Designing a minibinder for a PSMD12/CSN4-like domain

The binder covered a mostly helical surface near the C-terminal end of its target, a PSMD12/CSN4-like N-terminal domain-containing protein from Rhabditida. Nonpolar side chains lay there among acidic and basic ones. All structures and binding changes described here were computed, and none was observed in an experiment.

The target sequence: MAGRSGRMGDQKDVLIEPIKAGPRTDQELMAHMAAQVGDGRLFKMDVDYTSQVDEAIPKANAIAAKGDVAAALDSLTNLEKLTRLGSDMKSNTRIVQHMVKLCFDGKKWDLLNDTILTLSKKRLIIKVAIAKMVRDACEMVEKMPNEETKMKLVDTLRTVTAGKASIH

The starting binder, 83 residues long: MKENLLSRLLYQIPESDAPIEAIHLALFLYEVFREFRRNDEGSIEELRRPFREWMRENGFSDEHRRIAEDLFEEAIREFRRER

Here is the predicted structure of the unmutated complex.
């Protein structure tokens, strides 16, 4: 059903050298997935962005350290999309959590709220990544500098979780 | 009351099959329980029926509704101990 039990315990499929750099564009990702279908792995997407995320996070941190948190987020946006479309849950979660952390560490409260809302509204969202992002942000609520900022973050988080939990 | 009410609520509400519903419930209860500190005990008792109506109207599972009621009662007991 889920079809994502991929790489674990299946050494024959990785004989080849480990493929550490996942596709860098939407077109490459689609071609990669099409090749896997032809290889009899129809419901398994063997996409691993770990090394690309490992490389991207320090670069984003360097940008944020110069004071430009928005540019740091921009540097992660394409990789966030690729990890989400490729169903790389671990990598997408890492990026989503880091984008929120960058906003918090930079004390960019409006950007924090905007980022949480934007990430929760993407197509093909990975629910576990959104849940972890929201839990991280809940830890930030009591660390807000004043009541107005605290309640705005709470309102953002309620909006996101109501839209994802609401089955009626 | 406690230093990190929201973190405690998140810990006490199991995710089960609905991790985002659990977080939503924690955020709802966080706002409700913050009102306890602004009210006296009599006013808090008047919140029971609206609280149950809100729970029913928001479509929480039976499991989460029962947990929320237990947490509501615990919050009242805590309020009484801290007066």
């Amino acid at each position: 059903m889920a079809g994502r039990s991929g790489r674990m315990g299946d050494q024959k499929d990785v004989l080849i050298e480990p493929i550490k750099a996942g596709p860098r564009t939407d077109q490459e990702l689609m071609a990669h997935m099409a090749a896997q279908v032809g290889d009899g792995r129809l419901f398994k997407m063997d996409v691993d962005y770990t090394s690309q995320v490992d490389e991207a996070i320090p670069k984003a941190n360097a940008i944020a350290a110069k004071g430009d948190v928005a540019a740091a987020l921009d540097s992660l946006t394409n990789l966030e999309k690729l990890t989400r479309l490729g169903s790389d849950m671990k990598s997408n979660t890492r990026i989503v959590q880091h984008m929120v952390k960058l906003c918090f560490d930079g004390k960019k409260w409006d950007l924090l709220n905007d980022t949480i809302l934007t990430l929760s509204k993407k197509r093909l969202i990975i629910k576990v990544a959104i849940a972890k992002m929201v839990r991280d942000a809940c830890e930030m609520v009591e660390k807000m500098p004043n009541e107005e900022t605290k309640m705005k973050l709470v309102d953002t988080l309620r909006t996101v979780t109501a839209g994802k939990a609401s089955i009626h | 009351m406690k230093e990190n009410l929201l973190s405690r609520l998140l810990y006490q509400i199991p995710e089960s099959d609905a991790p985002i519903e659990a977080i939503h419930l924690a955020l709802f209860l966080y706002e409700v329980f913050r009102e306890f500190r602004r009210n006296d005990e009599g006013s808090i008792e008047e919140l029971r029926r609206p609280f149950r109506e809100w729970m029913r109207e928001n479509g929480f599972s039976d499991e989460h509704r029962r947990i929320a009621e237990d947490l509501f009662e615990e919050a009242i007991r805590e309020f009484r101990r801290e007066r």

The binder's second helix supplied most of the contacts, running from Ile20, near target Ala131, to Arg34, beside target Glu147. From its first helix, Leu6 and Leu10 rested against target Cys138. Each variant carried mutations in the binder and was compared with the running best, initially this starting design.

The pair L6Y and E31V was predicted to bind far worse. Binder Leu6 had packed against target Cys138 and Val141, while Glu31 had touched target Met151 and Val154 and formed a salt bridge with Arg158. Tyrosine adds bulk and valine cannot pair with a charge, but no reliable bound arrangement emerged to show which mattered.

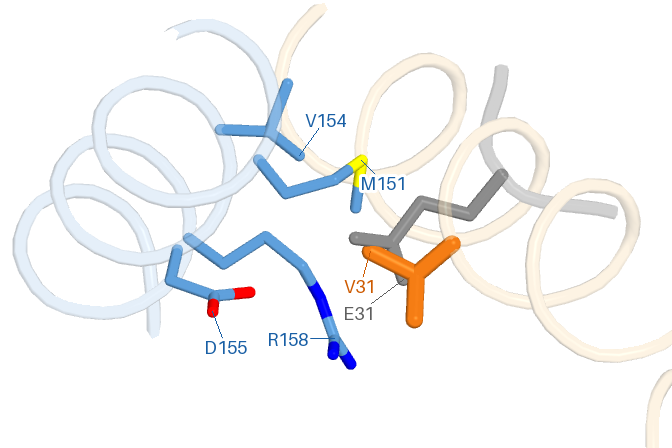
E31V near target Met151, Val154, Asp155 and Arg158, with the old side chain gray, the new one orange and target residues blue. Only one of the repeated predictions is pictured each time, with dashes for its possible hydrogen bonds; the discussion ignores those that don't recur across predictions.

Combining I20F with E21K gave a better predicted binder. In the second helix, Ile20 had contacted target Ala131, Thr161, Lys164 and Ala165. The phenylalanine kept Ala131 and Lys164 and reached Lys127 and Ile130. Binder Glu21 had only grazed target Ala165, whereas lysine lay against it and His168. Broader packing may explain the gain, though the mutations shared the credit. This variant became the running best.

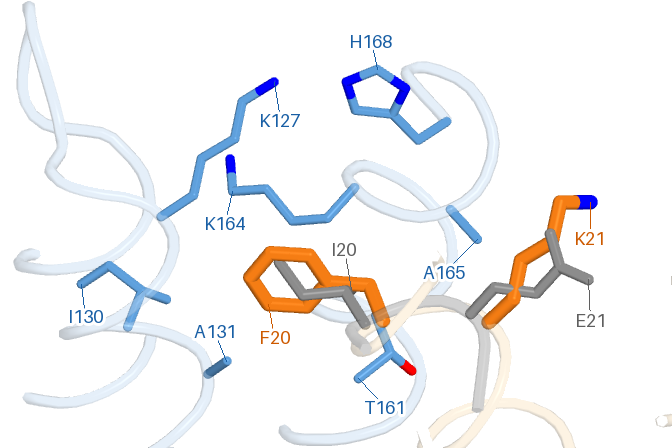
I20F and E21K among target Lys127, Ile130, Ala131, Lys164, Ala165 and His168.

With E3Q and P19E, the design was predicted to bind worse. Binder position 3, in a loop, lost a faint contact with target Glu142. At the start of the second helix, Pro19 had brushed target Ala131, and its replacement formed a salt bridge with target Arg135. Binder Glu15 lost its own bridge to that arginine, so the new pairing apparently just displaced an existing one.

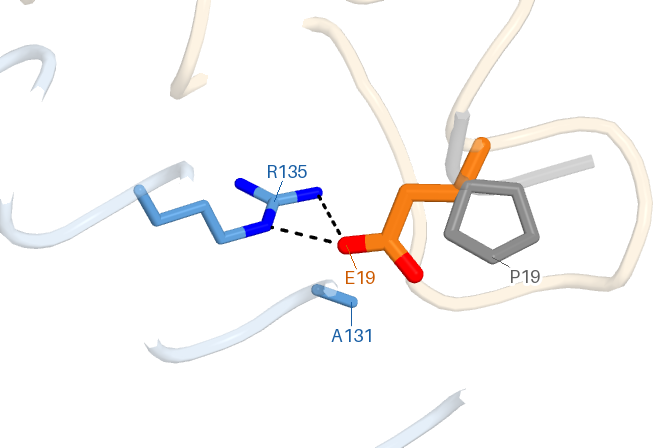
P19E beside target Ala131 and Arg135.

L6G together with A22L made a much poorer predicted binder. Glycine removed the side chain covering target Cys138 and Val141, and it also tends to loosen helices. Leucine added bulk where binder Ala22 had scarcely met target Arg135. Either could have hurt, and the complex was too uncertain to interpret.

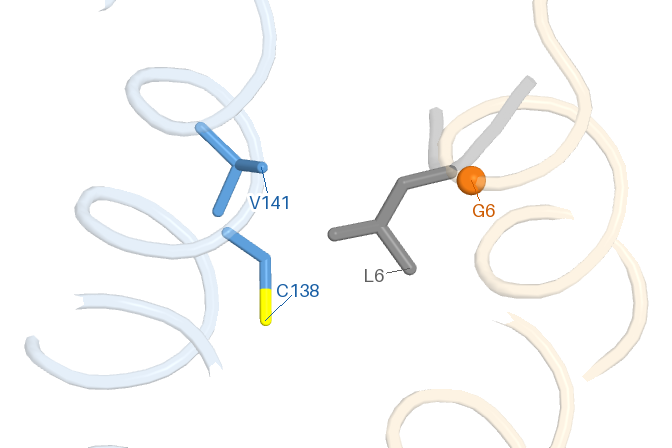
L6G near target Cys138 and Val141.

R34P alone was predicted to bind far worse. Binder Arg34 had formed a salt bridge with target Glu147, despite lying near the positive Lys150. Proline made no lasting contact. Lacking a backbone amide hydrogen, it probably also disturbed the second helix.

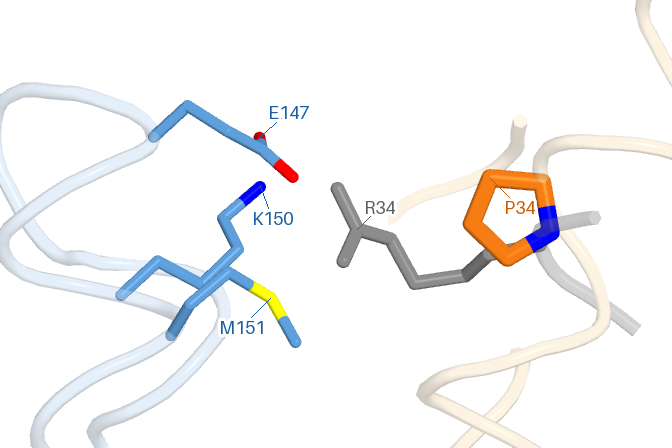
R34P with target Glu147, Lys150 and Met151.

Y30D yielded a poorer predicted binder. One turn back along that helix, Tyr30 had lain against target Val141, Glu142 and Val154 and hydrogen-bonded to Glu142. The short, acidic aspartate kept none of this, and binder Arg34 switched from target Glu147 to Glu142. Tyrosine plausibly suited the site by offering a ring to the valines and a hydroxyl to the acid.

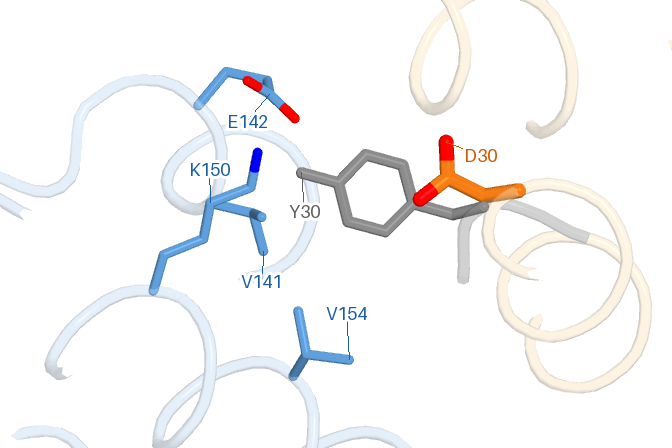
Y30D facing target Val141, Glu142, Lys150 and Val154.

The variant with L5R and K21W was predicted to bind much worse. Position 5, in the binder's first helix, stayed in marginal contact with target Glu142. Trp21 kept target Ala165 and traded His168 for Ile167. Elsewhere, binder Glu15 lost its bridge to target Arg135, and Ile23 lost target Val134. New hydrogen bonds also appeared, so the contacts did not readily explain so large a drop.

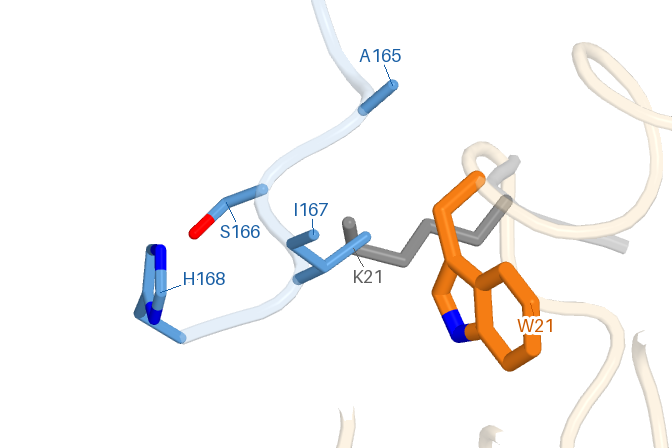
K21W beside target Ala165, Ser166, Ile167 and His168.

F20V was a poorer predicted binder. Valine touched target Ala131 and Thr161 but gave up Lys127, Ile130 and Lys164. Since this mutation came alone, it suggested that the ring's reach mattered, probably because it covered both the isoleucine and the greasy stems of the lysines.

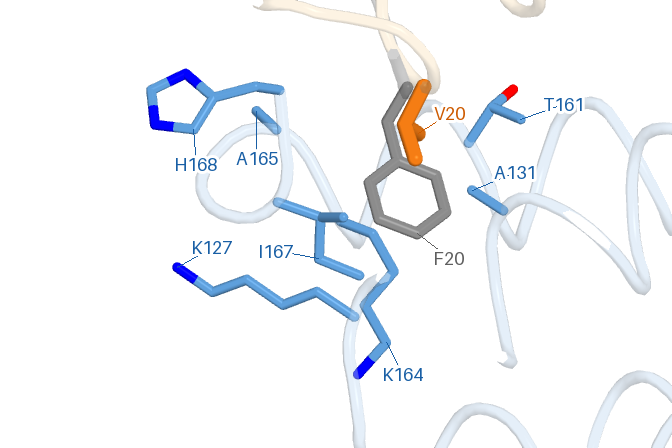
F20V amid target Lys127, Ala131, Thr161, Lys164 and Ala165.

I13V paired with E31Y was predicted to bind worse. Shortening the binder's loop residue Ile13 removed a slight contact with target Arg135. Tyr31 still lay against target Met151 and Arg158, but lost Val154 and the salt bridge. Escaping the nearby negative charge of target Asp155 apparently did not make up for these losses.

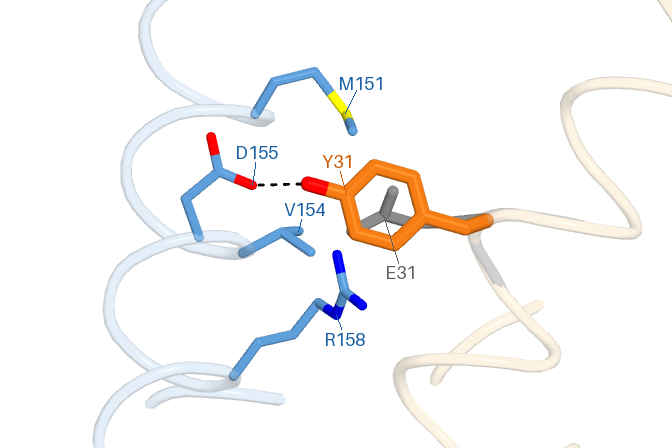
E31Y next to target Met151, Val154, Asp155 and Arg158.

Making L5N and F20D together produced a poorer predicted binder. Binder Asn5 settled against target Glu142, which leucine had only skimmed. Asp20 abandoned the ring's contacts and hardly reached target Thr161, forming no salt bridge with the neighbouring lysines. Binder Ser7 also lost a hydrogen bond to target Glu139. The result fitted a preference for nonpolar bulk at position 20, without isolating it.

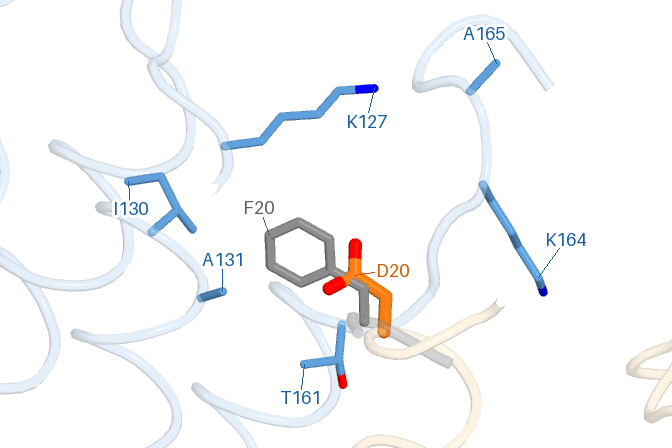
F20D with target Lys127, Ile130, Ala131, Thr161, Lys164 and Ala165.

F28L on its own was predicted to bind better. In the second helix, Phe28 had made only glancing contact with target Arg158, whereas leucine packed against it. The smaller, more flexible side chain may have fitted the arginine's stem more easily. Although binder Lys21 lost target His168, this variant became the running best, retaining I20F and E21K.

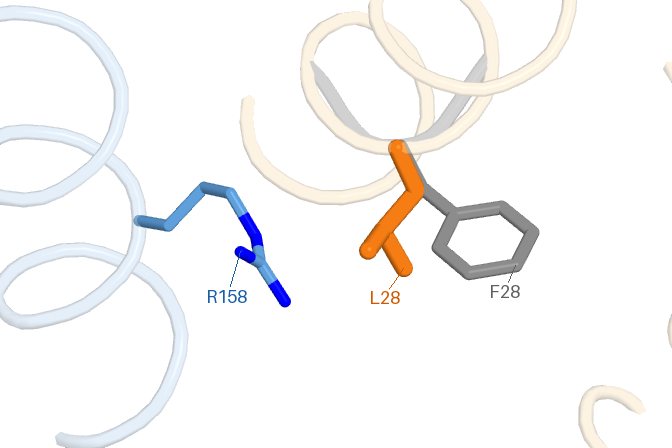
F28L beside target Arg158.

A18P with H24N was a poorer predicted binder. The binder's loop position 18 had no stable target contact before or after. His24, in the second helix, had packed against target Arg158, Thr161, Ala162 and Ile167. Asparagine preserved a hydrogen bond to Thr161 and added one to the Arg158 backbone, but kept packing only with Thr161. Hydrogen bonds may have been a poor substitute for the ring's coverage, though the proline could also have contributed.

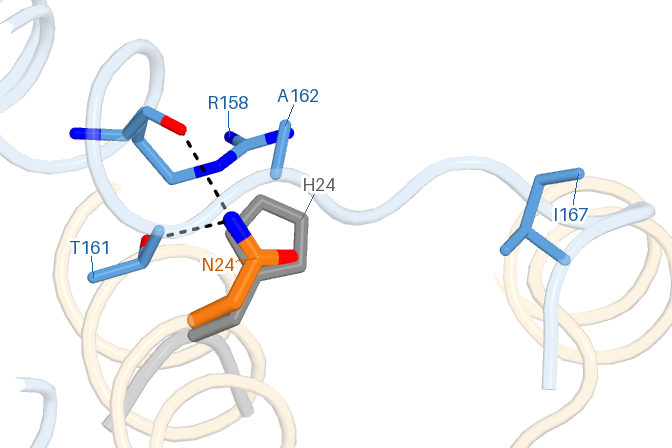
H24N near target Arg158, Thr161, Ala162 and Ile167.

When A18P came with H64D, the design was predicted to bind far worse. Neither binder Ala18 nor His64, in the fourth helix, had been in regular contact with the target, and the variant found no dependable placement. The contacts offered no explanation, although a disturbed binder fold was possible.

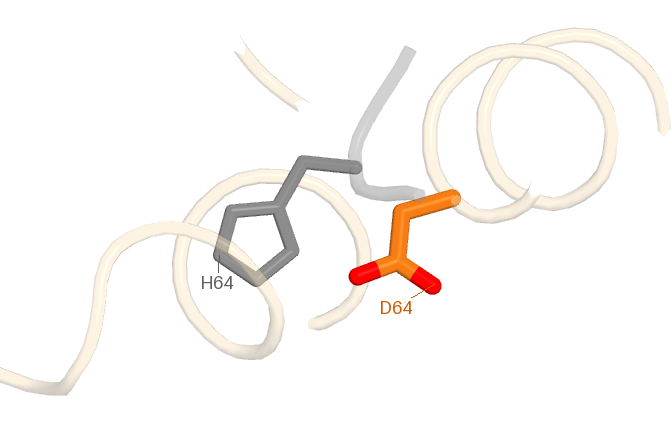
H64D, with the variant laid onto the earlier design's pose and no target residue close enough to draw.

R34E plus G59P was predicted to bind worse. Binder Glu34 gained a salt bridge to target Lys150, but now faced the like charges of Glu142 and Glu147, probably an unfavourable exchange. Binder position 59 stayed clear of the target, though proline might have strained its loop.

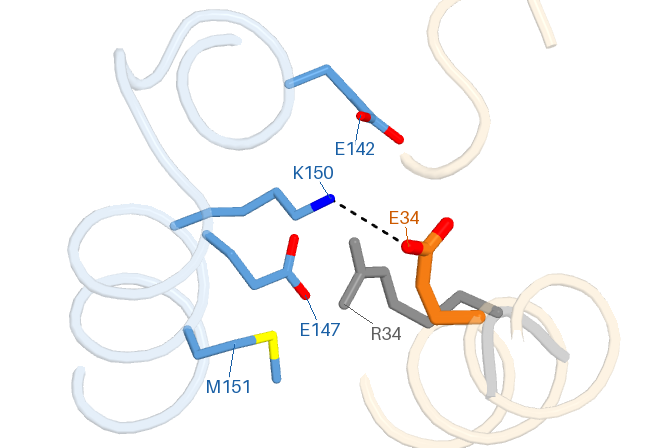
R34E among target Glu142, Glu147, Lys150 and Met151.

A18P accompanied by I23M gave a poorer predicted binder. Here binder Pro18 touched target His168. In the second helix, methionine kept isoleucine's contacts with target Val134 and Arg135 and exchanged Thr161 for Ala131, while binder Glu15 stopped packing against Arg135. These modest shifts gave no clear cause. Every variant containing A18P fared worse, but it was never tested alone.

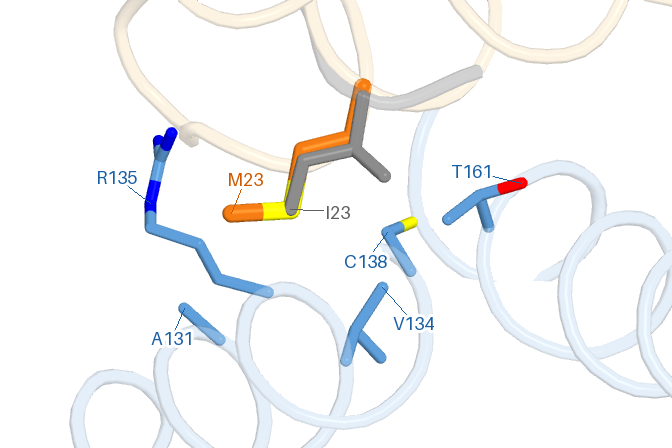
I23M against target Ala131, Val134, Arg135, Cys138 and Thr161.

The best design overall carried I20F, E21K and F28L. It was predicted to bind better than the start, with a confidently modelled interface.

Its sequence: MKENLLSRLLYQIPESDAPFKAIHLALLLYEVFREFRRNDEGSIEELRRPFREWMRENGFSDEHRRIAEDLFEEAIREFRRER

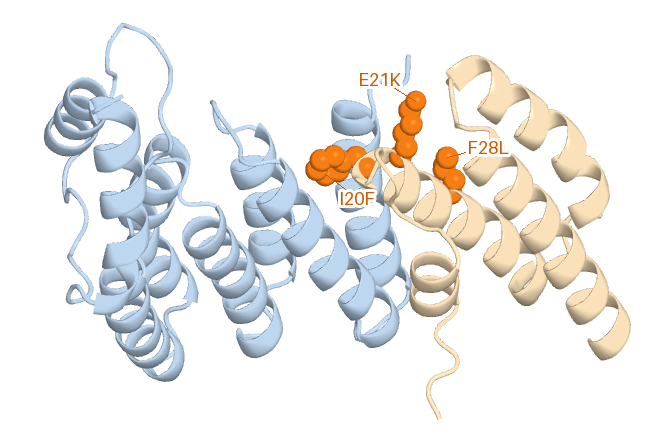
The final complex, with the target pale blue, the binder pale orange and side chains differing from the start as orange spheres.

The predictions favoured a binder that laid an intact helix along this target. Single mutations supported phenylalanine over valine at binder position 20, reaching target Lys127 and Ile130; leucine over phenylalanine at 28, against target Arg158; and tyrosine over aspartate at 30, covering target Val141 and Val154 while bonding to Glu142.

With less direct support, they favoured keeping nonpolar binder residues at 6, 10, 23 and 27 around target Val134, Cys138 and Val141, and histidine at 24 against target Thr161. Binder Glu15, Glu31 and Arg34 supplied matching charges for target Arg135, Arg158 and Glu147, respectively. The changes to avoid, on these predictions, were proline within the main binding helix, small or acidic replacements for its contacting rings, and new salt bridges made at the expense of existing ones.